The target is a host attachment protein from Xanthomonadaceae, or possibly one domain of it.

Target sequence: MRRIPRGTWVLVADGASARLFTNIGGENGQVVLHQEAAIALDPKEGEMPAILPPEVNAKEAEEAGFAREMARRLNEHALHSRFQHLVLAADPQTLGQMRPLLHEEVRSRLLVEVPKNYTNLRREQIEQALAPDF

The site consists of an exposed stretch of strand, the loop that follows it and a neighboring patch rich in arginine. The binder is an 83-residue minibinder.

Starting sequence: SEEDAEEIAREVLSVFGEAGLMITVSGVESFVREVFRRVFGDVDEEELEELIKLMKEAYRDTSPLNFLRILEKALLKIKRRRQ

Folding the sequences together gives this model.
Amino acid sequence: MRRIPRGTWVLVADGASARLFTNIGGENGQVVLHQEAAIALDPKEGEMPAILPPEVNAKEAEEAGFAREMARRLNEHALHSRFQHLVLAADPQTLGQMRPLLHEEVRSRLLVEVPKNYTNLRREQIEQALAPDF
Amino acid sequence: SEEDAEEIAREVLSVFGEAGLMITVSGVESFVREVFRRVFGDVDEEELEELIKLMKEAYRDTSPLNFLRILEKALLKIKRRRQ
């Protein structure tokens, strides 16, 4: 992993949740994450199964909508210059859904895509996973 | 009891939904306060301050779903002490 600058945004996501951090790490390139926001789809969605067209997977459609919303938010923040560097860590399906939706301003700030779902890791484990290789 | 745990879970999810399924770091205290108020009807400031301190640490360290679970468990413990 190359060095992550101080102030870098780290977005950790899957199809149902996301955690946004900033790296407040020190001069030695250590990663110290401060969680700024956490988002999750409603865990109690639909007490009764909704009637769905047979060709539509409700869970898959909901997850695609979540990925689209995360991309939209990143685009908005990039266009307002709210971050200069980004690490995006998500499962391959979520990454694939987000990638074509990302604005040029997000892409230009993207340091690395990590095709791993870290959403359920403790903060320290995410820090270790993002630590530079030396 | 199981009924108490279910009622607490409903209130937690209700407030979470009203917050737009998102909790910012600055919003942790207000989220916890509103859930506390809905579960107990009143606000004991000492109990609430202790809960907020716990939940700020949980927020920093773990996933959003585990954060909600920790809150539910803490509220249930408070409810048992009041009985």
């Amino acid at each position: 992993m190359r060095r992550i600058p101080r102030g870098t945004w780290v977005l950790v996501a899957d199809g149902a949740s996301a955690r946004l951090f900033t790296n407040i790490g020190g001069e030695n390139g250590q990663v110290v994450l401060h969680q700024e926001a956490a988002i999750a789809l409603d865990p109690k969605e639909g007490e009764m199964p909704a009637i769905l067209p047979p060709e539509v997977n409700a869970k898959e459609a909901e997850e695609a909508g979540f990925a689209r919303e995360m991309a939209r938010r990143l685009n908005e923040h990039a266009l307002h210059s709210r971050f200069q560097h980004l690490v995006l860590a998500a499962d391959p399906q979520t990454l694939g859904q987000m990638r074509p939706l990302l604005h040029e301003e997000v892409r230009s700030r993207l340091l690395v895509e990590v095709p791993k779902n870290y959403t359920n890791l403790r903060r320290e484990q995410i820090e270790q996973a993002l630590a530079p290789d030396f | 009891s199981e009924e108490d745990a279910e009622e607490i879970a409903r209130e937690v999810l209700s407030v979470f939904g009203e917050a737009g399924l998102m909790i910012t770091v600055s919003g942790v205290e207000s989220f916890v306060r509103e859930v506390f108020r809905r579960v107990f009807g009143d606000v004991d400031e000492e109990e609430l301050e202790e809960l907020i301190k716990l939940m700020k640490e949980a927020y920093r360290d773990t996933s959003p779903l585990n954060f909600l679970r920790i809150l539910e468990k803490a509220l249930l413990k408070i409810k048992r002490r009041r009985q």

On the target, the strand runs from His34 to Ala40, the loop includes Asp42 and Pro43, and the patch holds Arg19, Arg122 and Arg123. Nothing here is measured in a lab; structures and outcomes alike are computer predictions. Each design makes one replacement in the incumbent, the best binder so far, which at first is the starting sequence.

## Design 1: I23P

Q: Ile23, in the binder's strand, forms a backbone hydrogen bond with target Ala38. Should the I23P variant bind worse than the incumbent?

A: Yes, it is predicted to bind far worse, and no reliable complex emerges. Proline lacks an amide hydrogen and fits strands poorly, so it probably disrupts the pairing.

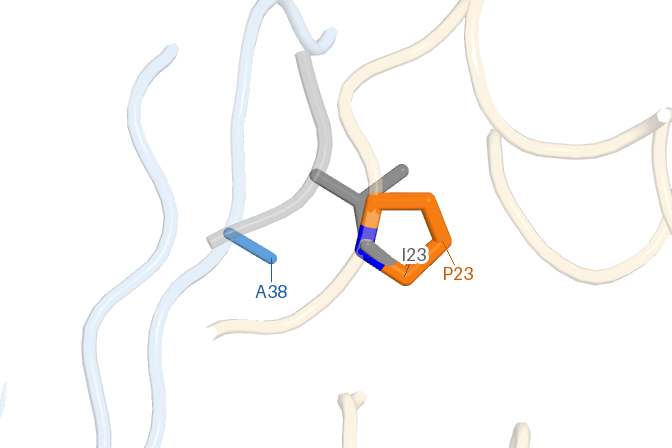
I23P is shown near target Ala38, with the old side chain gray, the new one orange and the target blue. The close-ups each come from a single predicted structure, whose polar contacts are dashed; only those that persist from model to model count as bonds in the text.

## Design 2: F16I

Q: Phe16, in the binder's first helix, rests against target Ala40. Does F16I improve recognition of the target?

A: No, predicted recognition worsens sharply, and the binder's placement becomes uncertain. Isoleucine is still hydrophobic, but its shorter, branched shape may not fill the ring's space.

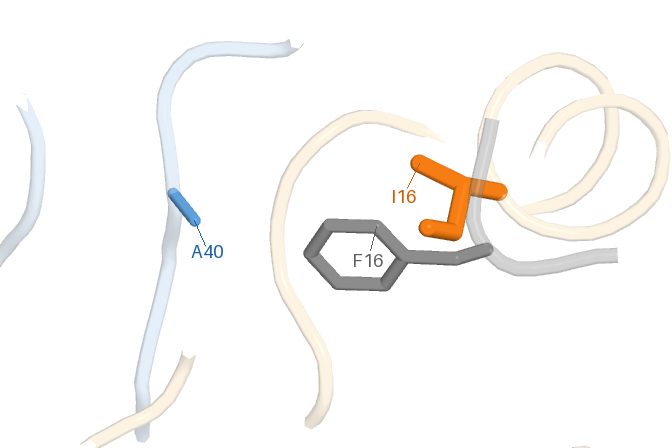
F16I is shown beside target Ala40.

## Design 3: L21V

Q: Binder loop residue Leu21 shares a backbone hydrogen bond with target Ala40 and touches target Leu41 and Asp42. Suppose L21V were present. Would this be a poorer binder?

A: Yes, a poorer one, by prediction. Valine keeps the hydrogen bond but loses the packing, probably because it is too short.

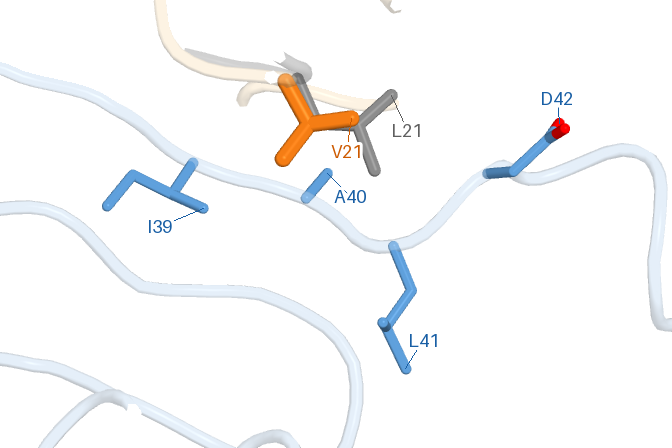
L21V appears with target Ile39, Ala40, Leu41 and Asp42.

## Design 4: R10D

Q: Arg10, in the binder's first helix, has no consistent contact with the target. Does R10D leave binding better or worse than the incumbent's?

A: Neither; computed binding looks about equal. Asp10 forms a salt bridge with target Lys44, while binder Ser63 and Leu65 gain contact with target Asn120 and Pro43, respectively. These additions bring no clear benefit, and Arg10 stays.

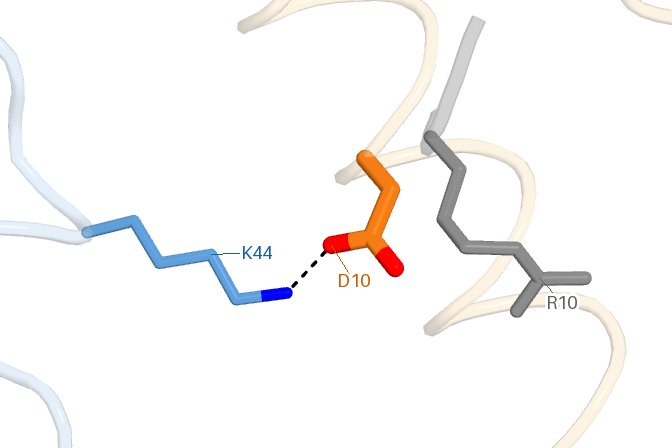
R10D is drawn with target Lys44.

## Design 5: L13F

Q: Leu13, also in the binder's first helix, lies against target Pro43. Should the L13F variant bind worse than the incumbent?

A: No, it is expected to bind about as well. The ring touches target Asp42 instead, apparently an even trade, and the incumbent stands.

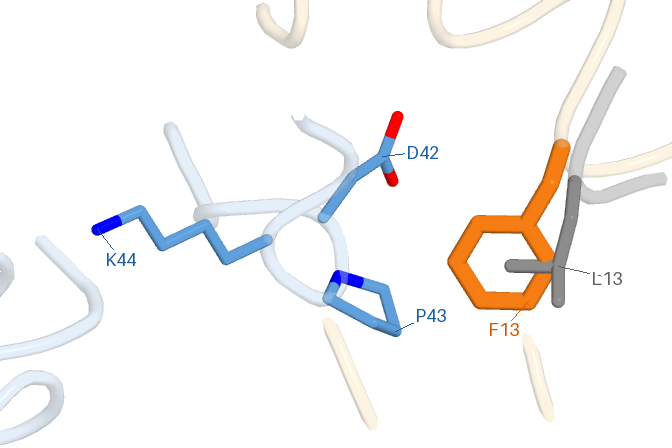
L13F is shown with target Asp42, Pro43 and Lys44.

## Design 6: Y59E

Q: Tyr59, in the binder's third helix, packs against and hydrogen-bonds with target Gln35, and also bonds to the backbone of target Glu36 and Ala37. Does Y59E improve recognition?

A: No, modelled recognition is far worse, with no dependable binding position. Glutamate probably cannot reproduce the ring's packing and reach, and its charge may be unwelcome near target Glu36.

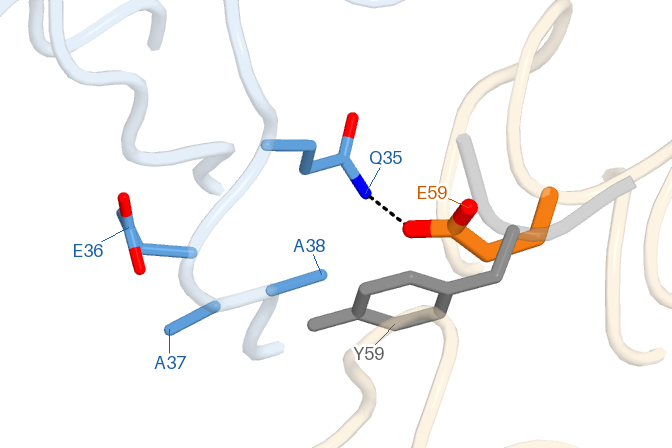
Y59E appears beside target Gln35 through Ala38.

## Design 7: D61Y

Q: Asp61, in the binder's third helix, meets target Arg123 through a salt bridge and a backbone hydrogen bond. With D61Y present, would this be a poorer binder?

A: Yes, it is predicted to be poorer. Tyrosine gives up these interactions and leans on target Arg122. An aromatic contact seems not to make up for the lost polar pairing.

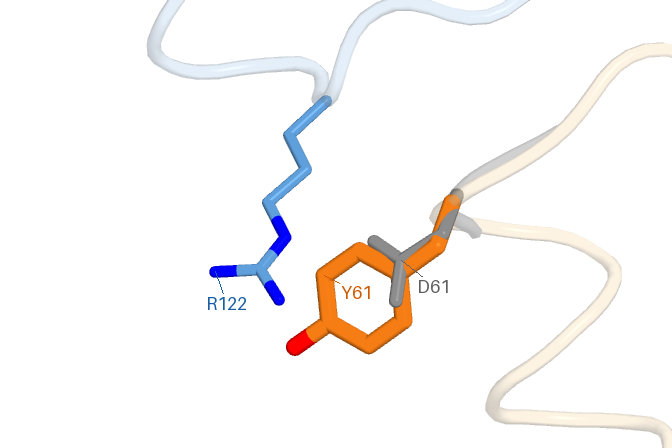
D61Y is shown near target Arg122, with the old binder laid onto the new pose.

## Design 8: Y59N

Q: Binder Tyr59 still engages the target strand from Gln35 to Ala37. Does Y59N leave binding better or worse?

A: Far worse in the prediction, which yields no trustworthy complex. Asparagine is neutral yet fails as glutamate does, suggesting that the main problem is losing tyrosine's ring and far-reaching hydroxyl.

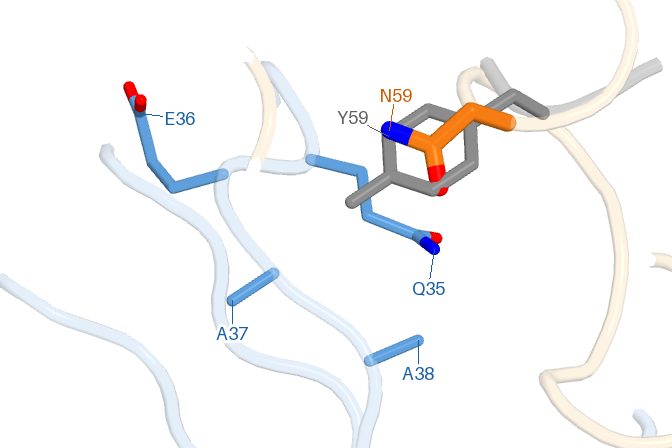
Y59N is drawn with target Gln35 through Ala38.

## Design 9: I23K

Q: Binder Ile23 pairs with target Ala38 through its backbone. Should the I23K variant bind worse than the incumbent?

A: Yes, computed binding is much worse, and the binder cannot be placed with confidence. Unlike proline, lysine retains an amide hydrogen, so that alone is not enough. The position likely also needs a hydrophobic side chain that favors a strand.

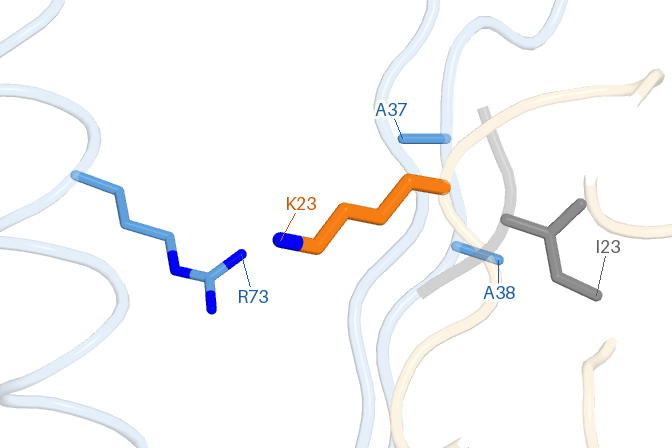
I23K is shown with target Ala37, Ala38 and Arg73.

## Design 10: R60S

Q: Arg60, in the binder's third helix, lies against target Arg123, which is also positively charged. Does R60S improve recognition?

A: Yes, predicted recognition improves greatly, and this design becomes the incumbent. The Ser60 backbone hydrogen-bonds to target Arg19 and to the backbone of target Arg123, while binder Ser63 settles against target Asn120. Removing bulk and charge repulsion probably lets this segment nestle into the positive patch.

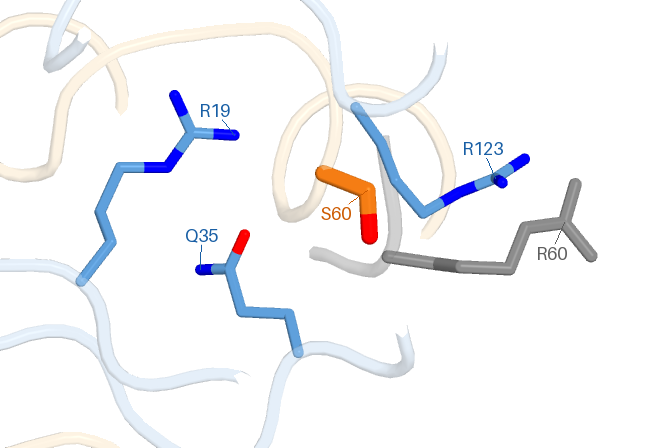
R60S appears among target Arg19, Gln35 and Arg123.

## Design 11: G17R

Q: Gly17, in the binder's first helix, makes no lasting target contact. Suppose G17R were added. Would the binder become poorer?

A: No, it is predicted to be better, and the new incumbent carries both R60S and G17R. Arg17 packs against target Asp42 and forms a salt bridge with it. Arginine likely helps here, unlike at binder position 60, because it faces an opposite charge.

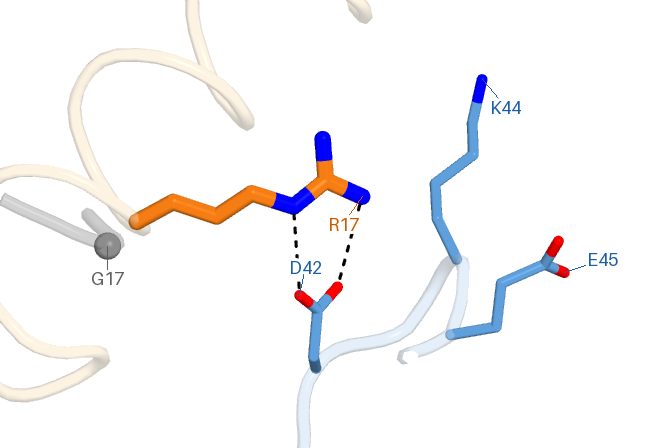
G17R is shown with target Asp42, Lys44 and Glu45.

## Design 12: L65D

Q: In the incumbent, Leu65 of the fourth helix touches target Ala40 and Pro43. Does L65D leave binding better or worse?

A: Worse, as modelled. Aspartate only grazes target Ala40, and binder Ser63 loses a backbone hydrogen bond with target Thr119. A short, charged side chain is probably a poor match for this nonpolar surface.

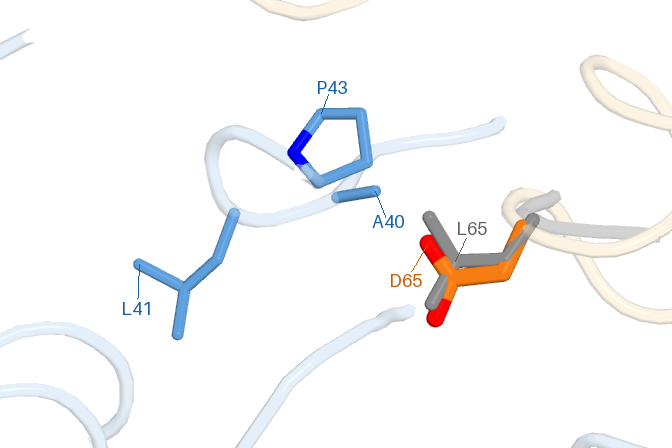
L65D is drawn beside target Ala40, Leu41 and Pro43.

## Design 13: L21M

Q: Binder Leu21 now touches target Asp42 and keeps its backbone bond with target Ala40. Should the L21M variant bind worse than the incumbent?

A: No, predicted binding is about the same, so Leu21 stays. Methionine preserves these interactions, though binder Leu65 loses contact with target Ala40. Its length seems to supply the reach that valine lacks.

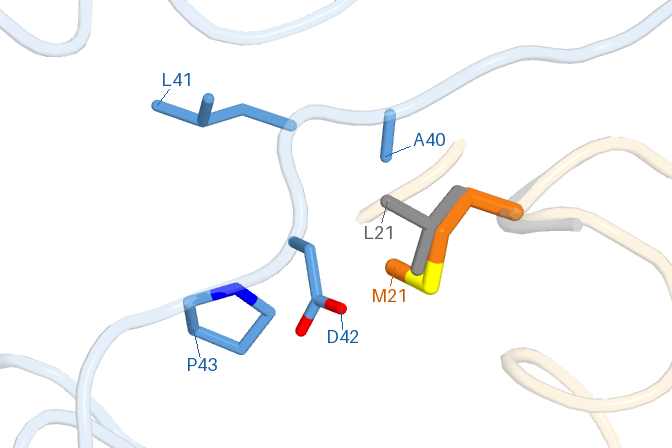
L21M appears with target Ala40 through Pro43.

## Design 14: F16V

Q: The ring of binder Phe16 still sits against target Ala40. Does F16V improve recognition?

A: No, computed recognition worsens greatly. Val16 has no stable target contact, binder Ser60 loses its backbone bond and packing with target Arg123, and binder Leu65 leaves target Ala40. A new hydrogen bond from the backbone of binder Gly20 to target Arg73 does not compensate. Together with F16I, this suggests that the ring helps seat the wider interface.

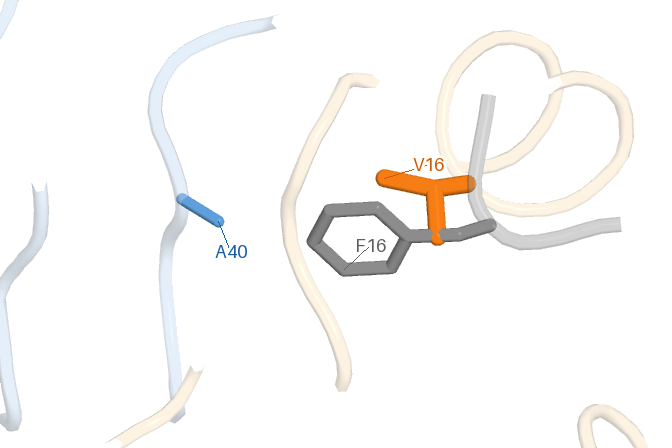
F16V is shown next to target Ala40.

## Design 15: L21G

Q: Binder Leu21 bonds to the backbone of target Ala40 and rests on target Asp42. Suppose L21G were present. Would this be a poorer binder?

A: Yes, a poorer one is expected. As with valine, the backbone bond survives and the packing disappears, which again points to side-chain reach. Glycine may also loosen the loop.

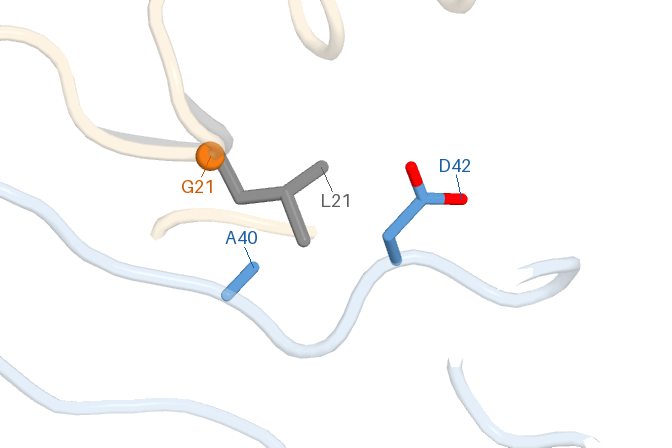
L21G is drawn with target Ala40 and Asp42.

## Design 16: L13W

Q: In the incumbent, Leu13 touches target Pro43 and Lys44. Does L13W leave binding better or worse?

A: Neither; predicted binding is about equal, and Leu13 is kept. Tryptophan touches target Pro43 but not Lys44. Since phenylalanine is also tolerated, this position seems to have room for bulk without rewarding it.

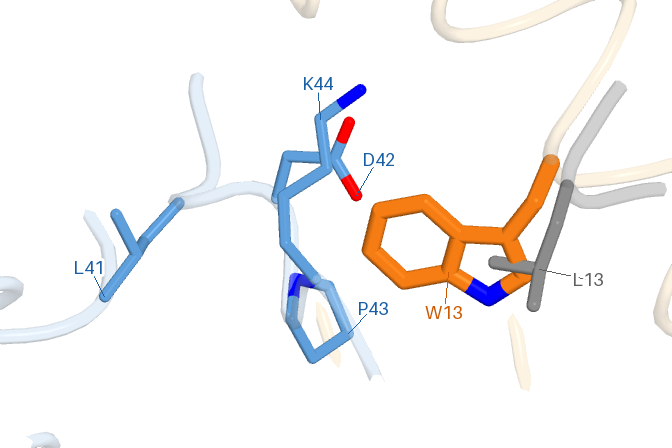
L13W appears beside target Leu41 through Lys44.

## Design 17: V25H

Q: Val25, in the binder's second helix, packs against target His34 and Glu36 and shares a backbone hydrogen bond with the latter. Should the V25H variant bind worse than the incumbent?

A: No, it is predicted to bind better, and it becomes the incumbent. His25 keeps the same partners, while binder Arg17 gains a hydrogen bond to the backbone of target Pro43. A polar ring may suit these polar neighbors, but the local contacts do not explain the gain.

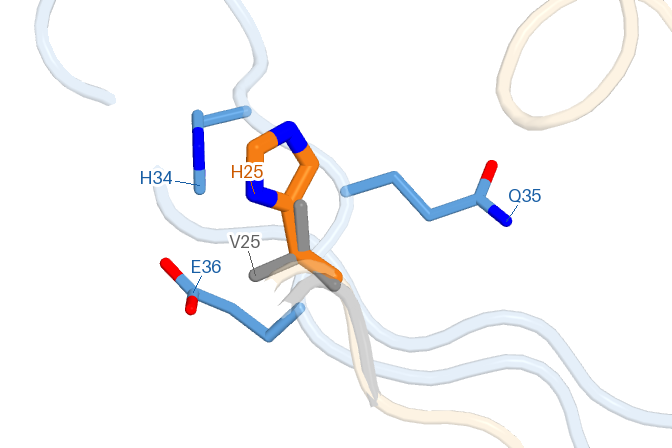
V25H is shown with target His34, Gln35 and Glu36.

## What this target wants from a binder

The best design of the series combines G17R, V25H and R60S and is predicted to bind far better than the start, with a confidently modelled interface.

Final sequence: SEEDAEEIAREVLSVFREAGLMITHSGVESFVREVFRRVFGDVDEEELEELIKLMKEAYSDTSPLNFLRILEKALLKIKRRRQ

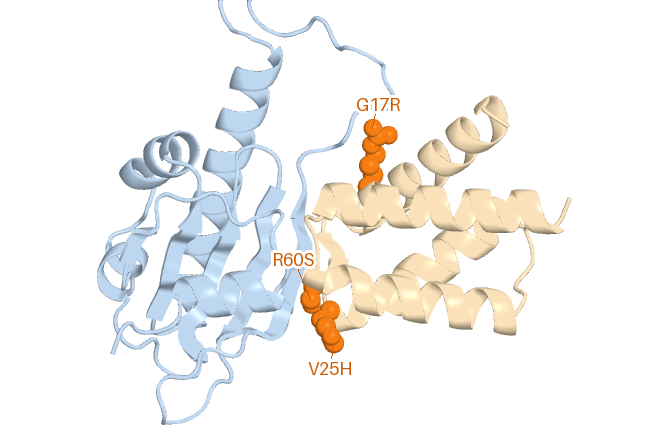
The whole final complex shows the target in pale blue and the binder in pale orange, with side chains that differ from the start as orange spheres.

The predictions favor a binder that pairs its backbone with target Ala40, Ala38 and Glu36 through its own positions 21, 23 and 25. They prefer a long hydrophobic side chain such as leucine or methionine at 21, isoleucine at 23, and histidine over valine at 25. The binder's aromatic Phe16 and Tyr59 appear to anchor this arrangement, with Leu65 adding nonpolar contact near target Ala40.

Around that core, they favor matching the local charge: arginine at binder position 17, facing target Asp42, and a small, neutral serine at 60, beside target Arg123. Aspartate is preferred to tyrosine at binder position 61, although that comparison precedes R60S. In the final complex, binder Asp61 lacks its salt bridge and lies near the like-charged target Glu124.

The predictions argue against proline or lysine at binder position 23, smaller branched residues at 16, glutamate or asparagine at 59, short residues at 21, arginine at 60 and aspartate at 65. The replacements tried at binder positions 10 and 13 make little predicted difference, even when they create new contacts.